# A nanobody against a DUF4142 protein from Niabella ginsenosidivorans

The starting design was a 121-residue nanobody (VHH) set against a largely helical surface of a DUF4142 domain-containing protein from Niabella ginsenosidivorans. All structures and binding changes described here were predicted, not measured.

Target sequence: MLGSCGLNQKKAVDYNNSLVKIQQEAGLTIVNAENQINTAITGGDSAKAGRLMRETANFVRNAQKKLDSVKYEGEDFGMKAALAETLAFMNQVYAKDYQQWLRLQFAANPNPADLQKAQALMAGDHEKGTDLDKKFLSAQEQFAKNHNIRLIRQNLLK

Starting nanobody: QVQLVESGGGLVQAGGSLRLSCAASGRTYRYNAMGWFRQAPGKEREFVAVVNWDGDFTDYAHSVKGRFTISRDNAKNTVYLQMNSLKPEDTAVYYCAVVRIGIFSYQVSYWGQGTQVTVSS

Structure prediction before any mutation:
């Protein structure tokens, strides 16, 4: 009985750690990419900015493939689905929305209405990204409570 | 080129108010978000507030919500930070910024010179 409980908790920790690894690698990649993209934009190099955005989208698609391969038999409270939704959203942003914003910002004679639309798009994407992050954290907290796992920046088990 | 010049900083007693202004010039700021950041001695520069071009999106650091209000007047190319109920921990150099709204962060394209705000006990 105790061995069966310990094995189930170990499987839950391993699952959480697999998802956290994917999330953390994506987060670090995006932070680094955003710094480089911002430098390119500020320097007026829209071609480099666009290339970095495409490279970031490619990385996100690879993260989606990694996530698809992670399996868990049991209730995960929507944790995997929430991360999948976040990665799909990130791909849409870097492959589409951000490219559109970039094209409008570097247009020779920008239409004020188009620039306002581009800003609203990015503000809306920011709000959606925040909401998706909260959704994953909420699901992860429920999963951890169900398995008596303490969430400390690293997946440490007692 | 973009130039950002802050004004309105100074010394104020705790519980007091200040209004910061940031006059902007240059083409690229007109259609971007604008924000305020601050840097206390020995600390990293931190986000305070942001407003988009048409004013219908605003966001604030948790530590200033309900006390600070960001606004902009596009006819004057100026962004404002109204700071009420000031606390000693609000003491910092305050920077105006041209901001790009990212999905997880506010990215600064251009910084202002900074204006000192000092809140005494």
């Amino acid at each position: 009985m105790l061995g069966s409980c310990g094995l189930n908790q170990k499987k839950a920790v391993d699952y959480n750690n697999s998802l956290v690894k994917i999330q953390q690698e994506a987060g670090l990649t995006i932070v680094n990419a955003e710094n480089q993209i911002n430098t390119a934009i500020t320097g007026g190099d829209s071609a480099k900015a666009g290339r970095l955005m495409r490279e970031t989208a490619n990385f996100v698609r690879n993260a989606q493939k990694k996530l698809d391969s992670v399996k868990y038999e049991g209730e995960d409270f929507g944790m995997k689905a929430a991360l999948a939704e976040t990665l799909a959203f990130m791909n849409q942003v870097y492959a589409k929305d951000y490219q559109q914003w970039l094209r409008l910002q570097f247009a020779a004679n920008p239409n004020p209405a188009d620039l306002q639309k581009a800003q609203a798009l990015m503000a809306g994407d920011h709000e959606k990204g925040t909401d998706l992050d909260k959704k994953f954290l909420s699901a992860q907290e429920q999963f951890a409570k169900n398995h008596n796992i303490r969430l400390i920046r690293q997946n440490l088990l007692k | 080129q973009v130039q950002l010049v802050e004004s309105g900083g100074g010394l104020v007693q705790a519980g007091g108010s200040l209004r910061l202004s940031c006059a902007a010039s240059g083409r690229t700021y007109r259609y971007n978000a604008m924000g305020w950041f601050r840097q206390a001695p020995g600390k990293e520069r931190e986000f305070v507030a942001v407003v988009n071009w048409d004013g219908d999106f605003t966001d604030y650091a948790h530590s200033v919500k309900g006390r600070f209000t960001i606004s902009r007047d596009n006819a004057k190319n100026t962004v404002y930070l109204q700071m009420n109920s000031l606390k000693p921990e609000d003491t910092a150099v305050y920077y105006c910024a041209v901001v790009r709204i990212g999905i997880f962060s506010y990215q600064v394209s251009y910084w202002g010179q900074g204006t000192q705000v000092t809140v005494s006990s």

Residues are numbered sequentially along each chain, not by an antibody scheme. CDR3 supplied most of the interface. Its Ile103 and Phe104 lay against nonpolar target residues including Ile30, Phe89, Met90 and Val93, while Ile101, Gly102 and Tyr106 gathered around target His126. CDR1 and CDR2 met the target between Pro112 and Glu127.

## CDR3 and the surface around target Glu34

Step 1 changed Arg100 to Ile and Ser105 to Gly, and came out far behind the starting design in the prediction. Arg100 had formed a salt bridge with target Glu34, hydrogen-bonded to Tyr98 and rested against Ile41 and Trp101; Ser105 had only grazed target His126. The variant could not be placed reliably. Isoleucine cannot make those polar bonds and glycine loosens a loop, so either might have been responsible.

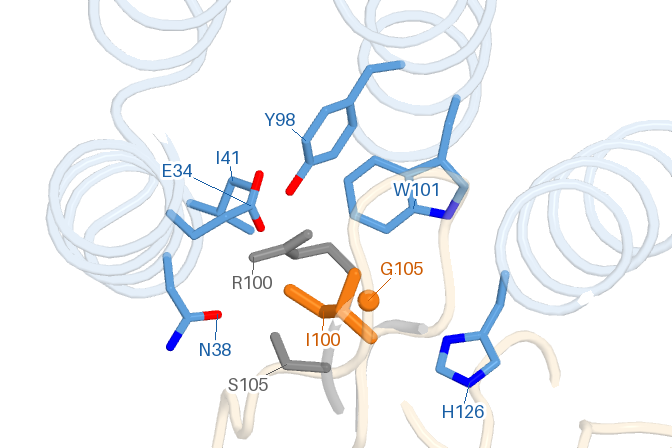
Arg100 to Ile and Ser105 to Gly, overlaid on the earlier pose near target Glu34, Tyr98 and His126, with old side chains gray, new ones orange and target residues blue. These views use one predicted model apiece and draw its polar contacts as dashes; some don't hold up in repeat predictions, and the text doesn't count them.

In step 2, Ala33 to Gln, Trp53 to Thr and Arg100 to Leu also came out far behind in the prediction. Ala33 had just reached target Gln119, with which Trp53 shared a backbone hydrogen bond. No dependable binding position emerged. A nonpolar residue at 100 was common to both steps, but neither tested it alone.

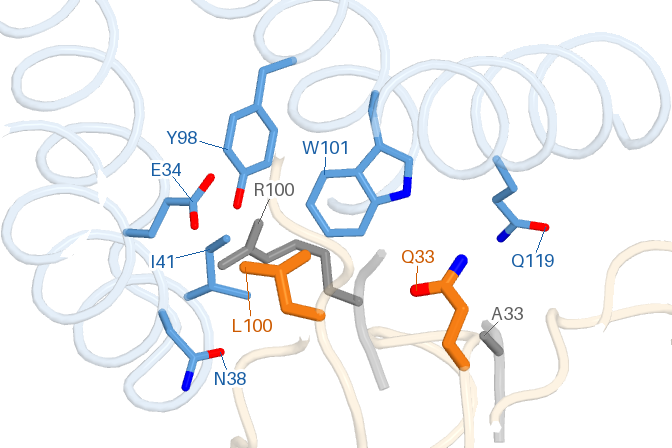
Arg100 to Leu and Ala33 to Gln, with target Glu34, Tyr98, Trp101 and Gln119.

Step 3, Phe104 to Arg, came out ahead in the prediction and became the current lead. The phenyl ring had rested against target Ile30 and Met90, whereas the arginine formed a salt bridge with target Asp133. A long, positive side chain apparently suited this site, where an acid lies within reach of the nonpolar patch.

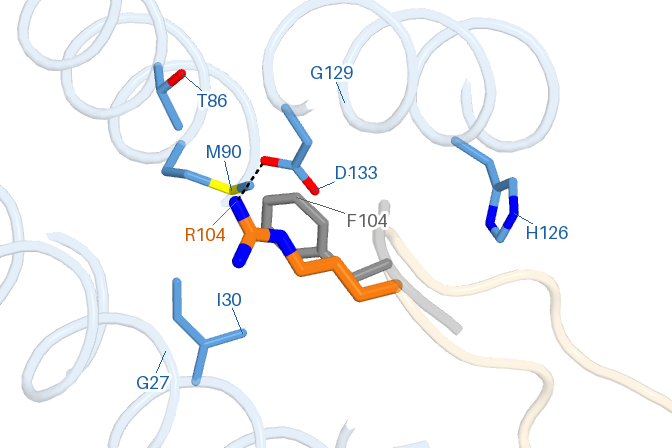
Phe104 to Arg, with target Ile30, Met90 and Asp133.

Step 4 paired Ile103 to Leu with Ser105 to Thr. The prediction put it far ahead, and both substitutions were kept. Leu103 retained contact with target Phe89 and Val93, traded Asp125 for Ile30 and Met90, and added a backbone hydrogen bond to Glu34. Where serine had hardly engaged, Thr105 met target Val31 and bonded to Glu34 through both backbone and side chain, as suits a residue with a methyl and a hydroxyl.

Binder Arg104 also gained a backbone bond to target Glu34, and a hydrogen bond to target Asn38 passed from binder Val108 to Gln107. The loop seemed better seated as a whole, though neither substitution could be credited alone.

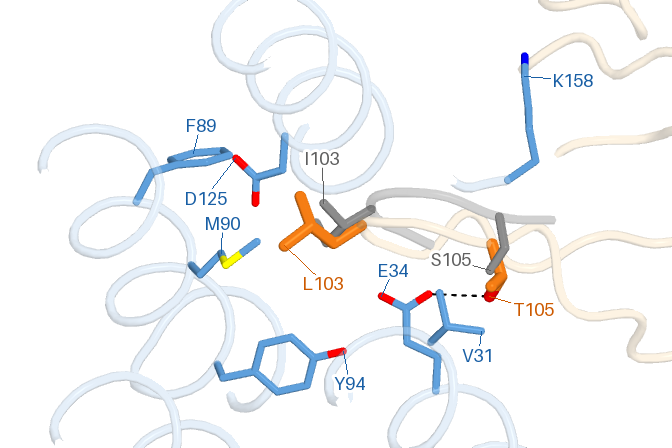
Ile103 to Leu and Ser105 to Thr, with target Val31, Glu34, Phe89 and Met90.

With Val108 to Pro, step 5 came out about level in the prediction, and valine stayed. Both residues only brushed target Asn38, suggesting that this side chain contributed little.

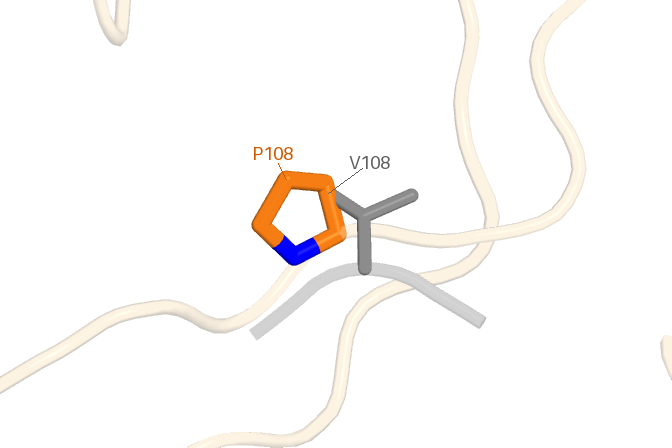
Val108 to Pro, with no target residue close enough to be drawn.

## CDR2 and the flanks of CDR3

Step 6 combined Trp53 to Tyr, Asp54 to Ser and Arg100 to Asn, and came out ahead in the prediction; all were carried forward. Tyr53 lay against target Gln116 as tryptophan had, while Ser54 lost the aspartate's hydrogen bond to that residue. In the current lead, Arg100 had no longer been paired with target Glu34, instead bonding to Asn38 and touching Ile41 and Trp101. Asn100 kept only the Trp101 contact.

Elsewhere, binder Gln107 reached target Glu34, and binder Val108 regained its backbone bond to target Asn38. The contacts did not clearly explain the gain, but arginine at 100 was evidently dispensable by this stage.

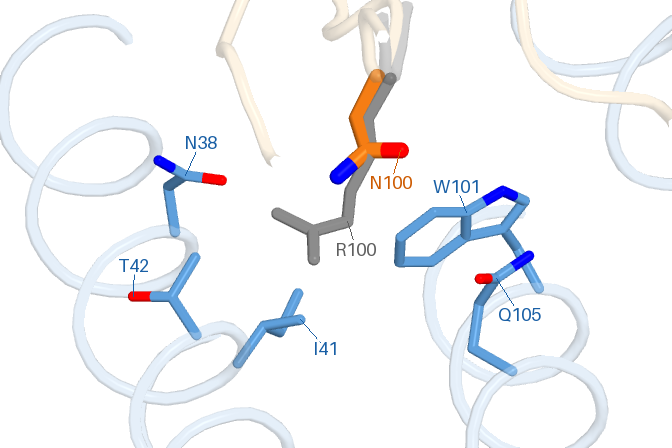
Arg100 to Asn, with target Asn38, Ile41 and Trp101.

Tyr106 to Leu, in step 7, came out far behind the current lead in the prediction. The tyrosine had hydrogen-bonded to target His126 and lain against both it and Lys158. With leucine, no trustworthy complex was obtained. This single substitution suggested that the ring, its hydroxyl or both helped anchor CDR3.

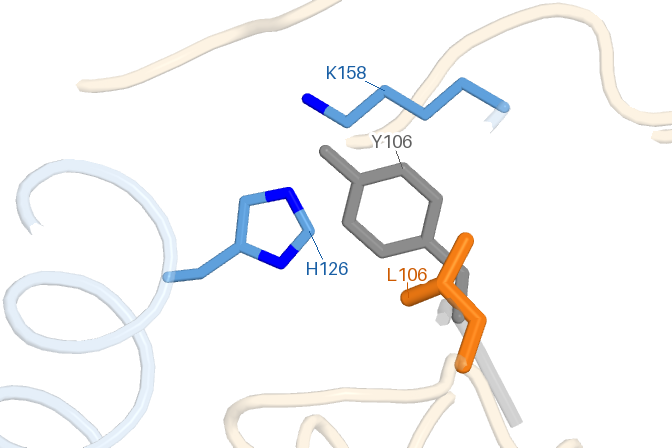
Tyr106 to Leu, overlaid on the earlier pose beside target His126 and Lys158.

Step 8 introduced Phe57 to Lys and Asp59 to Trp, and the prediction placed it behind. Phe57 had covered target Ala123, His126 and Glu127, and Asp59 had formed a salt bridge with target Lys158. The nanobody now sat differently, with Lys57 against target Glu25 and Leu28, and Trp59 against target Val31. Removing an aromatic contact and a charge pair together probably made the earlier arrangement less favorable.

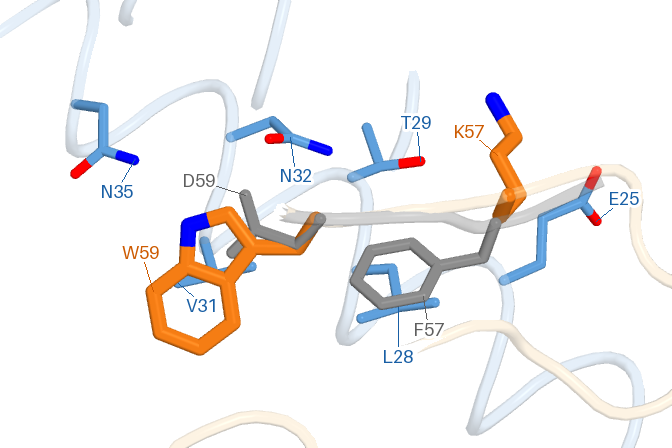
Phe57 to Lys and Asp59 to Trp, with the old binder overlaid on the new pose near target Glu25, Leu28 and Val31.

## The CDR3 tip and its neighbors

In step 9, Ile101 to Asp with Gln107 to Glu came out far behind in the prediction. Ile101 had leaned on target Ala123 and His126, while Gln107 had touched target Glu34 and hydrogen-bonded to Asn35 and Asn38. The variant's placement was uncertain. Burying a charge at 101 or bringing another acid close to target Glu34 could each have been costly.

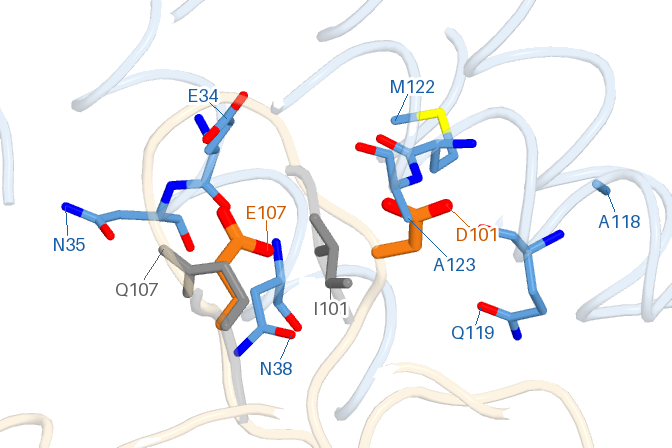
Ile101 to Asp and Gln107 to Glu, overlaid on the earlier pose near target Glu34, Asn35, Asn38 and Ala123.

Step 10 changed Ile101 to Leu and came out behind in the prediction. Leucine still touched target Ala123 but lost His126, and binder Leu103 lost contact with target Tyr94. Since the two side chains have the same size and similar chemistry, isoleucine's branching near the backbone probably gave the better fit.

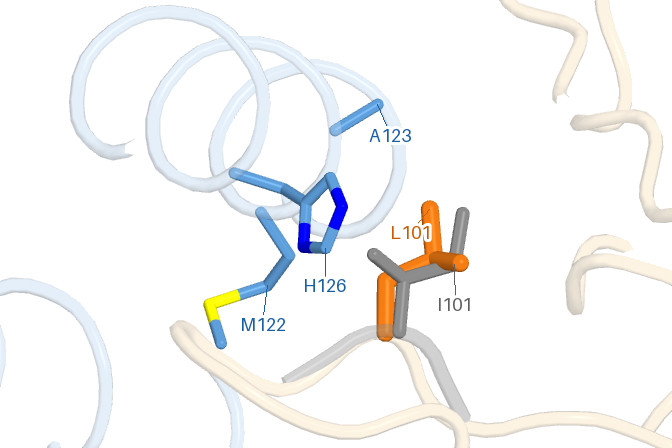
Ile101 to Leu, with target Met122, Ala123 and His126.

For step 11, Leu103 to Glu and Arg104 to Leu, the predicted result was far behind the current lead. Leu103 had nestled among target Ile30, Phe89, Met90, Val93 and Tyr94, and Arg104 had paired with target Asp133. No convincing arrangement was found. The variant plausibly suffered both from a charge in a nonpolar pocket and from losing the salt bridge.

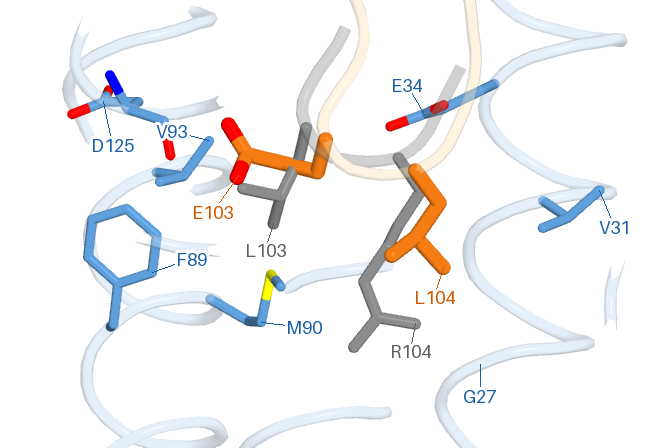
Leu103 to Glu and Arg104 to Leu, with target Glu34, Phe89, Met90 and Val93.

Tyr53 to Arg and Arg104 to Ala left step 12 far behind in the prediction. Tyr53 had rested on target Gln116, and Arg104 had contacted target Ile30, Glu34 and Asp133. Again the nanobody could not be positioned with confidence. Alanine cannot reach that aspartate, so the result agreed with step 3, although the change at 53 might also have mattered.

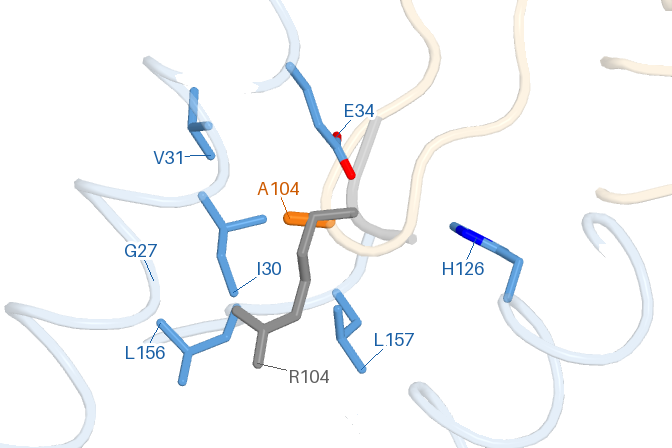
Arg104 to Ala, with target Ile30, Val31 and Glu34.

Step 13 took Leu103 to Gln and Tyr106 to Leu, and came out far behind in the prediction. Gln103 kept the backbone bond to target Glu34 and lay against Met90, Val93 and Asp125, but lost Ile30, Phe89, Tyr94 and the bond to His126. Leu106 made no lasting contact. The nanobody shifted, drawing its Tyr31 and Tyr53 away from target Gln116. Because Leu106 alone had been so costly, the glutamine's share remained unclear.

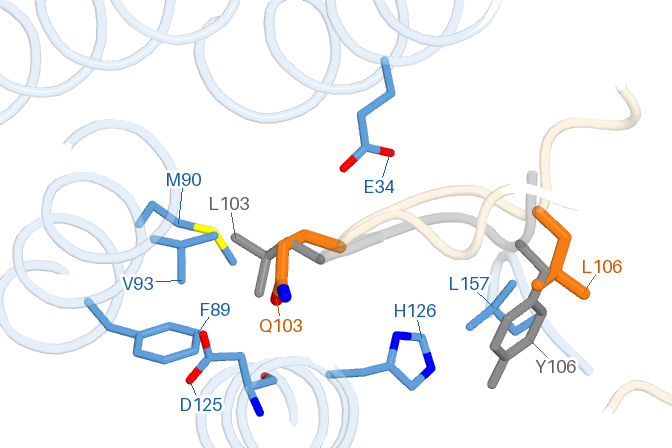
Leu103 to Gln and Tyr106 to Leu, with target Phe89, Met90, Val93 and His126.

## The target helix around Ala123 and the Phe89 pocket

Step 14, Asn52 to Ile with Phe57 to Trp, came out ahead in the prediction and became the current lead. Asn52 had scarcely reached target Ala123, whereas Ile52 settled against target Gln119 and Ala120. Trp57 gave up target His126 but stayed on Ala123 and hydrogen-bonded to Glu127, using a ring NH that phenylalanine lacks.

Binder Tyr31 and Tyr53 gained backbone bonds to target Gln119, while binder Gln107 lost its bonds to target Asn35 and Asn38. Fuller coverage of the alanine-bearing helix probably outweighed that loss, though the substitutions were not tested separately.

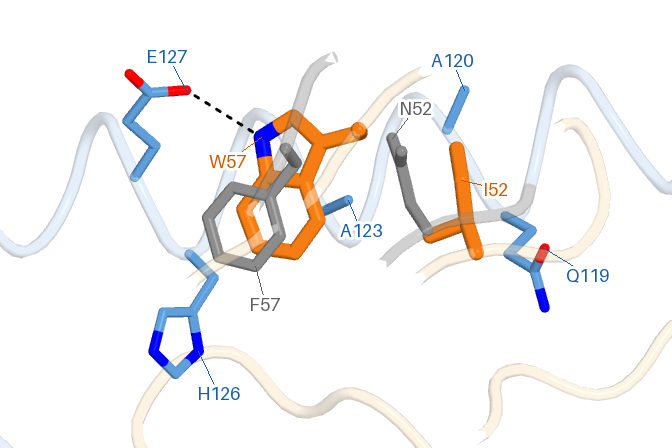
Phe57 to Trp and Asn52 to Ile, with target Gln119, Ala120, Ala123 and Glu127.

In step 15, Asn100 to Lys and Leu103 to Lys came out far behind in the prediction. Asn100 had only skimmed target Asn38, Ile41 and Trp101, while Leu103 had filled the pocket around target Phe89. No reliable complex resulted. A charge in that pocket was the likelier cause, though the change at 100 could not be excluded.

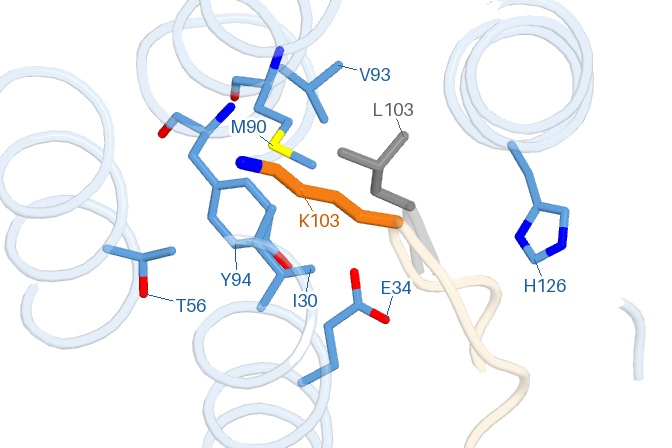
Leu103 to Lys, overlaid on the earlier pose near target Met90, Val93 and Tyr94.

## What the target wants from a binder

The best design came from step 14. It finished far ahead of the start in the prediction, with a confidently modelled interface, and carried Ile52, Tyr53, Ser54, Trp57, Asn100, Leu103, Arg104 and Thr105.

Final nanobody: QVQLVESGGGLVQAGGSLRLSCAASGRTYRYNAMGWFRQAPGKEREFVAVVIYSGDWTDYAHSVKGRFTISRDNAKNTVYLQMNSLKPEDTAVYYCAVVNIGLRTYQVSYWGQGTQVTVSS

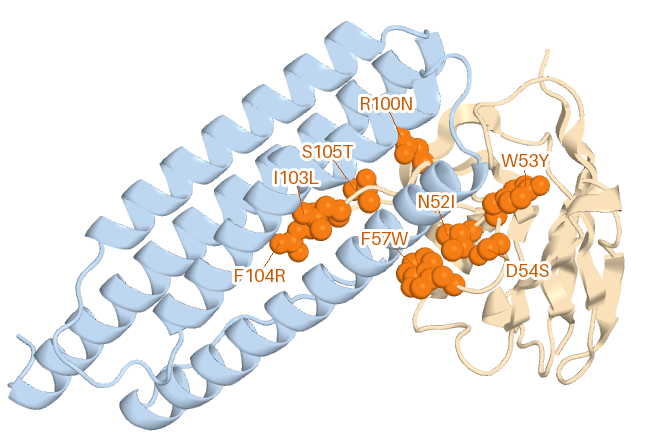
The whole final complex, with the target pale blue, the binder pale orange and side chains that differ from the start as orange spheres.

The predictions favor a CDR3 with a nonpolar leucine at 103 among target Phe89, Met90, Val93 and Tyr94, an arginine at 104 reaching target Asp133, and a threonine at 105 meeting target Val31 and Glu34. Binder Ile101 and Tyr106 flank target His126. The evidence is most direct for 101, 104 and 106, which were each changed alone.

Along the target helix from Gln116 to Glu127, the predictions favor a nonpolar side chain at binder position 52 and aromatic ones at 53 and 57, with Trp57 also donating a hydrogen bond. Positions 100 and 108 accepted asparagine and proline, respectively.

They disfavor leucine at 101 or 106. From combined substitutions only, they also argue against charged or polar residues at 103, acids at 101 and 107, aliphatic residues at 100 or 104, and giving up the ring at 57 together with the acid at 59.